# Side-chain swaps in a minibinder against CheC

The target was chemotaxis protein CheC from Eubacteriales.

Target sequence: MKNFHELNGLELDTLREIGSIGTGNAATALSGMLGGEVRITMPEVRIMGYNEAIDWIGGPEAITAGVLVRLSGEINGIMLSVQQLKFVNLVLEHLVDYKIEDYADLTDMEKSVLVEVGNIMISTFVNALSELAGITIRVTVPCFAVDMQGAILSVPMVEFGGQTDYLMTIGADFIIDQNVVPCRLLLSPDVLSLNFLLKKLGVMDA

Starting binder sequence: MDELFKKFQKEADEIFKKLPGFTEQEKDLYRFVFNVRYAKIFKTKGIITEEELESNLETILKLFKALQ

Structure prediction before any mutation:
């Protein structure tokens, strides 16, 4: 089974372009939501194993919020937006003048806001992928969870970990009111989608 | 009120021009976040009270969940 570790230079450059478009559009969307300027650093797109990805986002025991969607169509898989507390508080402060110390303090309204923020972050990347690769991808209604990061990442791992051991990670930082907060997206395709995606990226004209 | 509402709708529309590929359903859900922000602006400008803000946010959430 081919995995993302075997990407050639063209495939990697294409993924970087997708990442740049997606994160740029995410910053535009977030700027509209918050009513203020949002900037974003150049994204880094990497291929990681699940354990490396858990360490990359801060370790298995750290508590975080996650927004998860399922992808269907020409690519099947799971995509996850990780929302650390600092990011959550910047969103809440701008929208509802409220900060939390514990995710348990989130109201239904606040959870719904965070779900849509995560959905938009995921959708901007999915739309960039669809456009550049020339493929149709549908996104489900998102799920929201607060848990240890190991538990959140176990969802794609249980679904796909025996077939595909790797995630694509998209990392950048948002700059909001001079605060630097992580933007972390993870994509876990099924095995057929992995092969299909790599074929599309490897044969796309540069 | 009507003019301010129109301004906010135009703001959302301009953002969507920069975000190709969104379905109409995705745009409607995105407008939920705009509506939350607009309700806070109305309260800040004194157009509604804190109590009216809380009621409006509850209504906005209810409508959003009905559209999902």
């Amino acid at each position: 089974m081919k995995n993302f570790h075997e990407l050639n230079g063209l495939e990697l450059d294409t993924l970087r372009e997708i990442g740049s478009i997606g994160t740029g559009n995410a910053a535009t969307a977030l700027s509209g939501m918050l009513g203020g300027e949002v900037r974003i650093t150049m994204p880094e797109v990497r291929i990681m194993g699940y354990n490396e990805a858990i360490d990359w986002i801060g370790g298995p025991e750290a508590i975080t919020a996650g927004v998860l969607v399922r992808l269907s169509g020409e690519i099947n898989g799971i995509m996850l937006s990780v929302q650390q507390l600092k990011f959550v508080n910047l969103v809440l402060e701008h929208l509802v003048d409220y900060k939390i110390e514990d995710y348990a303090d989130l109201t239904d309204m606040e959870k719904s806001v965070l779900v849509e923020v995560g959905n938009i972050m995921i959708s901007t990347f999915v739309n960039a992928l669809s456009e550049l690769a020339g493929i149709t991808i549908r996104v489900t209604v998102p799920c929201f969870a607060v848990d240890m990061q190991g538990a959140i990442l176990s969802v794609p791992m249980v679904e796909f970990g025996g077939q595909t051991d790797y995630l694509m990670t998209i990392g950048a930082d948002f700059i909001i009111d001079q605060n630097v907060v992580p933007c972390r997206l993870l994509l876990s395709p099924d095995v057929l989608s992995l092969n299909f995606l790599l074929k599309k990226l490897g044969v796309m004209d540069a | 009120m009507d003019e301010l509402f129109k301004k906010f709708q135009k703001e959302a529309d301009e953002i969507f021009k920069k975000l190709p590929g969104f379905t109409e359903q995705e745009k409607d859900l995105y407008r939920f976040v705009f509506n939350v922000r607009y309700a806070k602006i109305f309260k800040t400008k004194g157009i509604i009270t804190e109590e009216e803000l809380e009621s409006n946010l509850e209504t906005i959430l209810k409508l959003f969940k009905a559209l999902q």

All structures were computed, and every reported effect rests on a model's assessment of the interface rather than a measurement.

## Tryptophan in place of Glu26, methionine in place of Phe34

This pair of swaps in the binder's second helix was flagged for a predicted affinity loss. In the starting design, the first parent, Glu26 had grazed target Ser123 and Phe34 had rested on target Gly32. The mutant could not be placed reliably, so neither swap could be singled out.

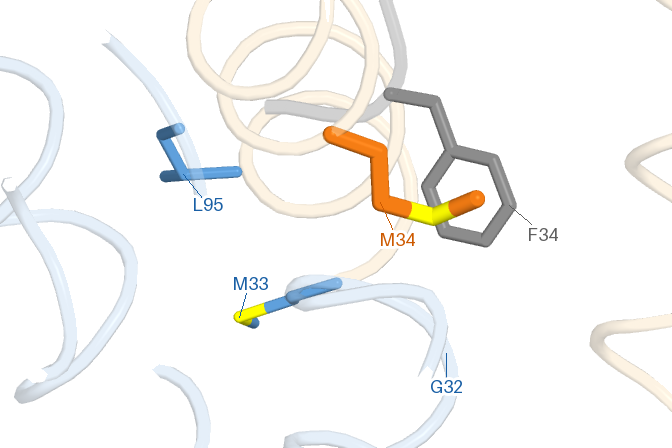
Methionine (orange, as for all new side chains) in place of Phe34 (gray, as for all old ones), overlaid on the parent's pose with target Gly32, Met33 and Leu95 in blue. Only one of the repeated predictions is pictured each time, with dashes for its possible hydrogen bonds; some don't hold up in repeat predictions, and the text doesn't count them.

## Phenylalanine in place of Leu29

Phenylalanine at binder position 29 hurt predicted binding. The leucine, in helix 2, had only brushed target Glu116. A large, nonpolar ring may have been a poor neighbor for that carboxylate, but the mutant's pose was too uncertain to tell.

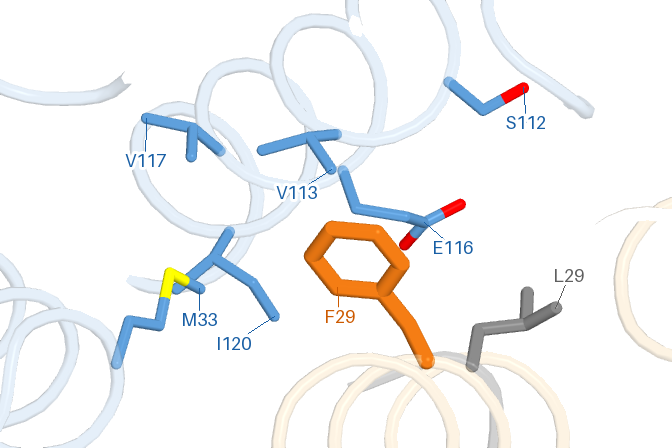
Phenylalanine in place of Leu29, overlaid on the parent's pose near target Met33, Glu116 and Ile120.

## Tryptophan in place of Lys40

Tryptophan at binder position 40 was modelled as affinity-reducing. Lys40, farther along helix 2, had formed a salt bridge with Asp97 in a target loop. No dependable pose emerged, though losing the positive charge was a plausible cause.

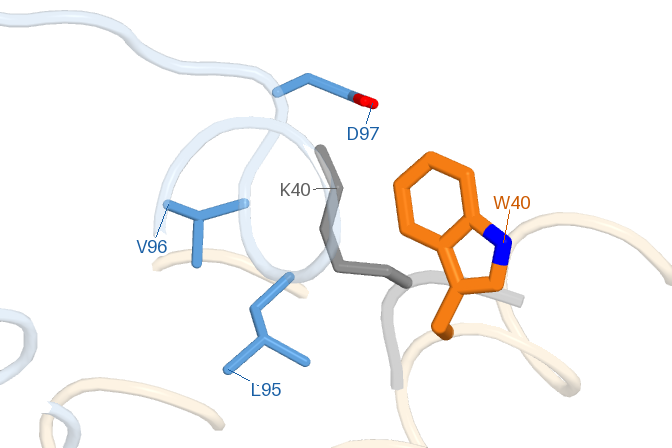
Tryptophan in place of Lys40, overlaid on the parent's pose beside target Leu95, Val96 and Asp97.

## Glutamine in place of Glu26

Glutamine at binder position 26 brought a large predicted affinity gain, and this mutant became the parent. Where glutamate had scarcely reached target Ser123, glutamine hydrogen-bonded to it. The two side chains are similar in size, but the amide is neutral and can donate as well as accept hydrogen bonds. It probably met the hydroxyl without the cost of pulling water away from a charge.

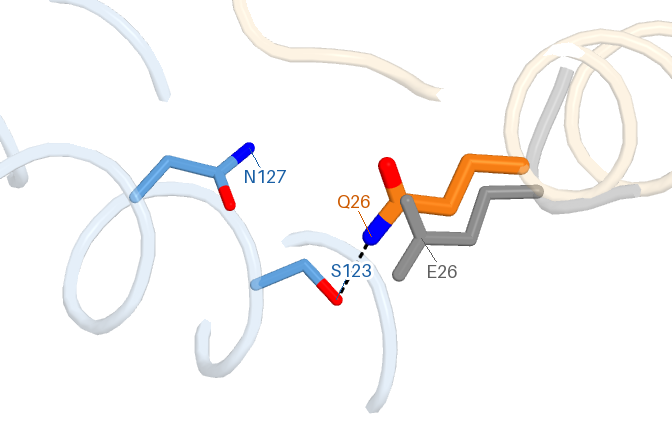
Glutamine in place of Glu26, with target Ser123 and Asn127.

## Serine in place of Leu29

Serine at binder position 29 helped predicted binding greatly and was carried forward. Leucine had skimmed target Glu116 and Asn119, whereas serine hydrogen-bonded to both and sat against Glu116 and Ile120 on the same helix. Binder Phe32 also gained contact with target Glu116, although a few contacts elsewhere disappeared. Together with the phenylalanine mutant, this suggested a site suited to a small polar group.

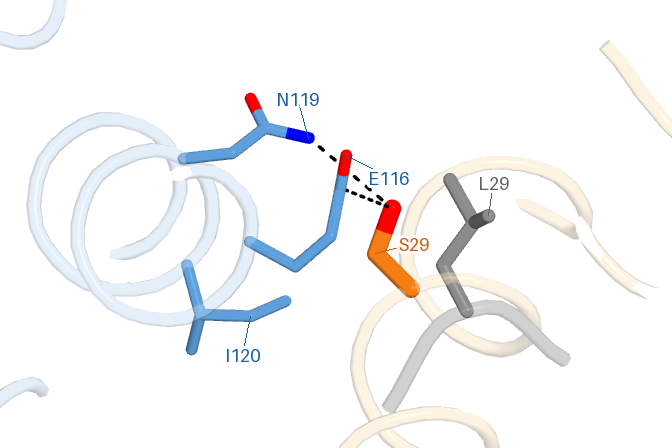
Serine in place of Leu29, with target Glu116, Asn119 and Ile120.

## Valine in place of Phe34, tyrosine in place of Leu53

These two binder swaps were computed to be affinity-enhancing, and both entered the parent. Phe34 had leaned on target Gly32, while valine only grazed Gly32 and Met33. In helix 3, Leu53 had lacked a steady target contact, and tyrosine just reached target Leu95 and Val96.

Elsewhere, binder Val36 picked up target Leu95, and binder Lys40 gained contact with target His94 and a hydrogen bond to the Glu93 backbone. Binder Tyr30 lost its hydrogen bonds to the backbone of target Ala29 and Met33. Helix 2 may have settled differently, but neither swap was tested alone.

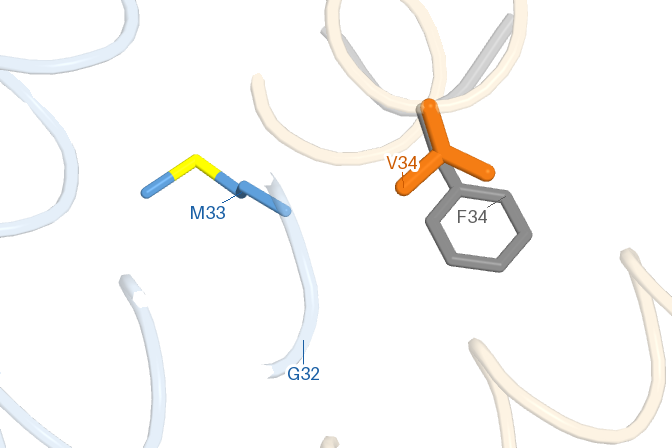
Valine in place of Phe34, with target Gly32 and Met33.

## Threonine in place of Phe22

Threonine at binder position 22 drew a flag for lower predicted affinity and was dropped. From its loop, Phe22 had lain against target Thr124, while the shorter threonine made only a glancing contact with Asn127. Binder Gln26 also switched its hydrogen bond from target Ser123 to Asn127. Either change could have contributed.

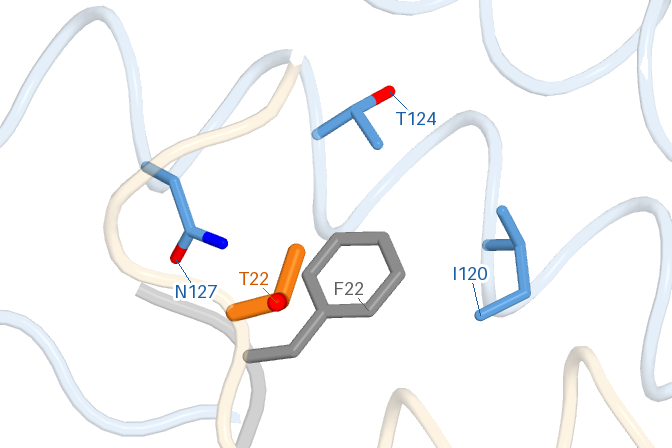
Threonine in place of Phe22, with target Ile120, Thr124 and Asn127.

## Lysine in place of Thr44

Lysine at binder position 44 left predicted binding about the same, so the parent stood. Thr44, in helix 2, had brushed target Asp97, and lysine formed a salt bridge with it. However, binder Lys40 lost its hydrogen bond to the target Glu93 backbone. Since Asp97 already had Lys40 as a partner, a second charge may have had little to add.

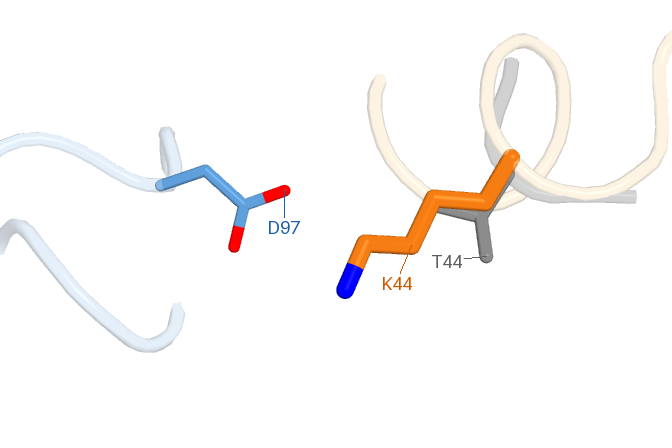
Lysine in place of Thr44, with target Asp97.

## Serine in place of Phe8

Serine at binder position 8 was predicted to enhance affinity and was kept. Neither side chain at this helix 1 position made steady contact with the target. Binder Tyr30 did regain its hydrogen bonds to the backbone of target Ala29 and Met33. The effect may have been indirect, through the binder's own packing, but the contacts did not show how.

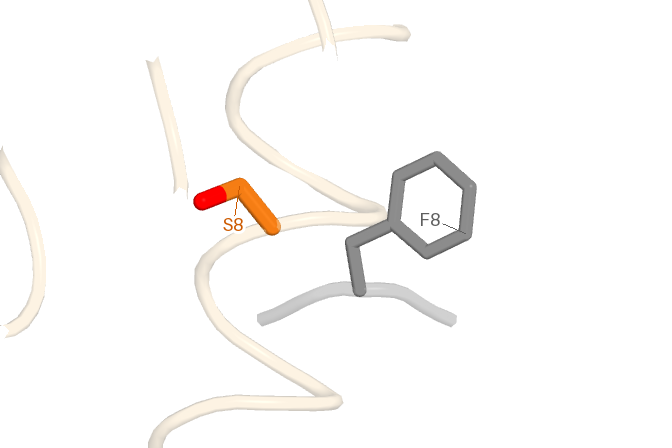
Serine in place of Phe8, with no target residue near enough to draw.

## Proline in place of Arg37, valine in place of Tyr53

This double mutant showed a large predicted affinity loss and was discarded. Binder Arg37 had hydrogen-bonded to the backbone of target Gly32 and Met33 while lying against Met33, Leu34, Gly35 and Leu95. The mutant adopted a different pose, with proline grazing target Ile54 and Met157. Binder Val53 had no steady contact, where tyrosine had brushed target Val96.

Proline cannot supply arginine's hydrogen bonds and tends to disrupt helices. That made it the likelier culprit, although the swaps were not separated.

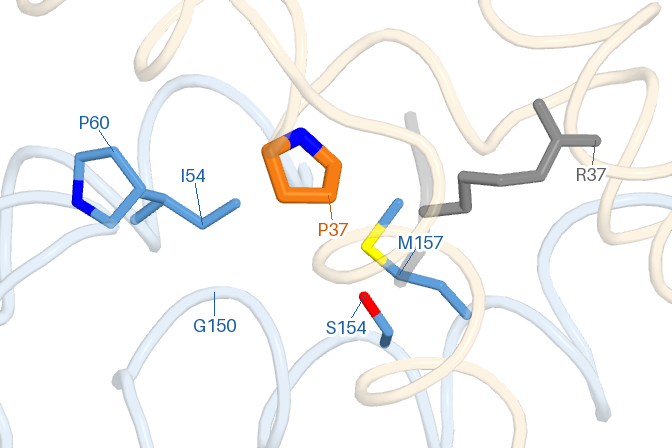
Proline in place of Arg37, with the parent overlaid on the new pose near target Ile54 and Met157.

## Tryptophan in place of Val34

Tryptophan at binder position 34 weakened modelled binding, so valine stayed. The indole pressed against target Gly32, which valine had only skimmed. Meanwhile, binder Ile15 lost contact with Gly32, and binder Arg37 stopped packing against target Met33. The bulky ring seemed to gain its contact at its neighbors' expense.

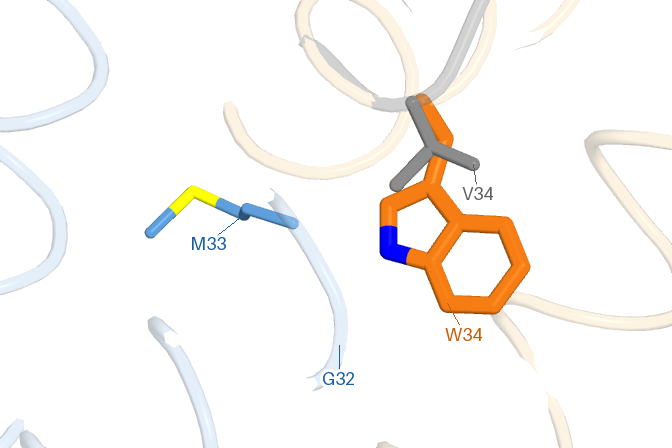
Tryptophan in place of Val34, with target Gly32 and Met33.

## Methionine in place of Ile15

Methionine at binder position 15 was computed to be roughly affinity-neutral and was not retained. This helix 1 side chain moved its contact from target Gly32 to Thr28. Binder Lys18 also reached Thr28, and binder Lys65 formed a salt bridge with target Asp108, but binder Tyr30 lost its hydrogen bonds to the target backbone. The gains and losses may have cancelled.

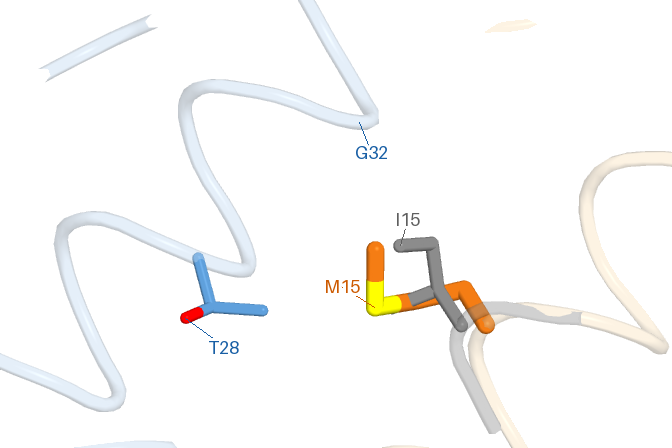
Methionine in place of Ile15, with target Thr28 and Gly32.

## Leucine in place of Ile15

Leucine at the same binder position registered little change in predicted affinity, and the parent kept isoleucine. Leucine rested on target Thr28 and Ala29 instead of Gly32, while binder Tyr30 gave up its hydrogen bond and packing with Ala29. The position apparently tolerated several nonpolar shapes of similar size.

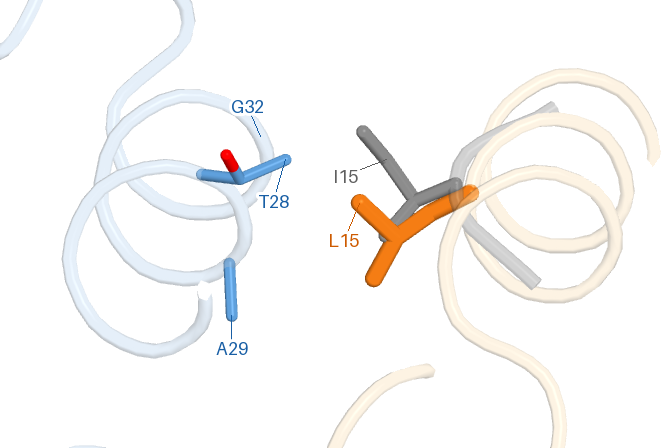
Leucine in place of Ile15, with target Thr28, Ala29 and Gly32.

## Asparagine in place of Lys40

Asparagine at binder position 40 made little difference to expected binding, so lysine remained. The salt bridge to target Asp97 disappeared, as did hydrogen bonds to the backbone of target Glu93 and His94. Asparagine nevertheless hydrogen-bonded to Asp97 and stayed against Leu95 and Val96. Charge therefore seemed dispensable, and the earlier tryptophan may have suffered more from its bulk or from failing to engage Asp97.

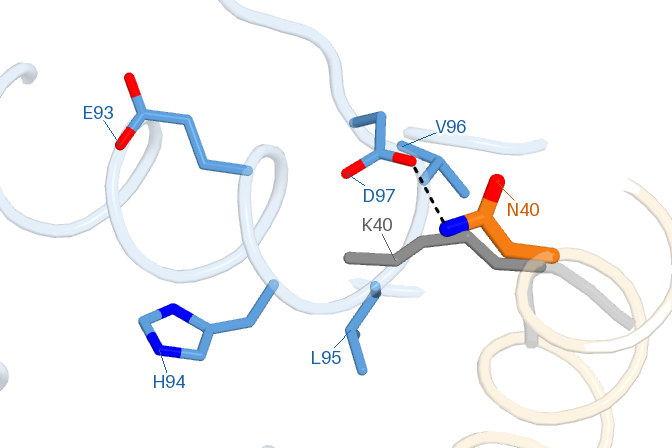
Asparagine in place of Lys40, with target Glu93 through Asp97.

## Valine in place of Phe32

Valine at binder position 32 came out as affinity-reducing in the prediction and was set aside. From helix 2, Phe32 had spanned target Met109, Ser112, Val113 and Glu116, whereas valine held no steady contact. Binder Ser29 and Val33 lost packing too. Valine was probably too short to cover that face of the target helix.

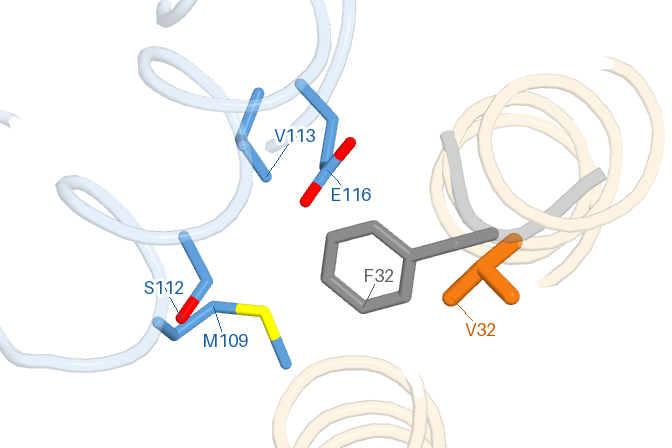
Valine in place of Phe32, with target Met109, Ser112, Val113 and Glu116.

## The best design and what CheC wants

The best design carried glutamine in place of Glu26, serine in place of Leu29, valine in place of Phe34, tyrosine in place of Leu53 and serine in place of Phe8. Its interface was confidently modelled, and its predicted binding ranked far above that of the starting design.

Final binder sequence: MDELFKKSQKEADEIFKKLPGFTEQQKDSYRFVVNVRYAKIFKTKGIITEEEYESNLETILKLFKALQ

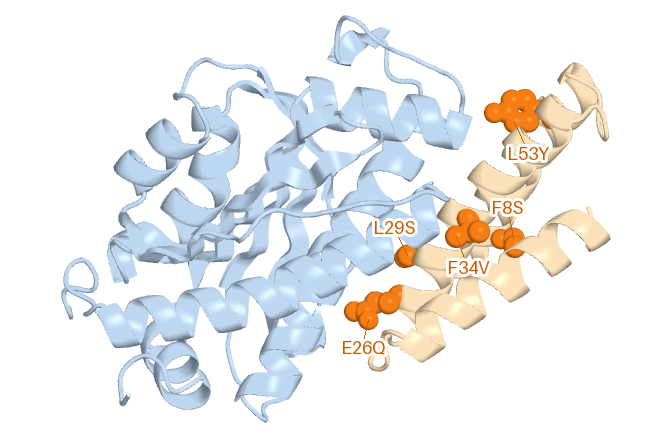
The final complex, with the target pale blue, the binder pale orange and side chains that differ from the start as orange spheres.

The predictions favored an interface carried mainly by binder helix 2. Its polar contacts came from a neutral amide at 26 facing target Ser123, a small hydroxyl at 29 facing target Glu116, and lysine or asparagine at 40 facing target Asp97. Binder Tyr30 and Arg37 hydrogen-bonded to the target backbone, though neither was varied alone.

For packing, the predictions preferred phenylalanine to the smaller residues tried at binder positions 22 and 32, and accepted isoleucine, leucine or methionine at 15. They disfavored phenylalanine at 29, tryptophan at 34 or 40, and the mutant with proline inside helix 2, and they gave no reward for a second salt bridge to target Asp97.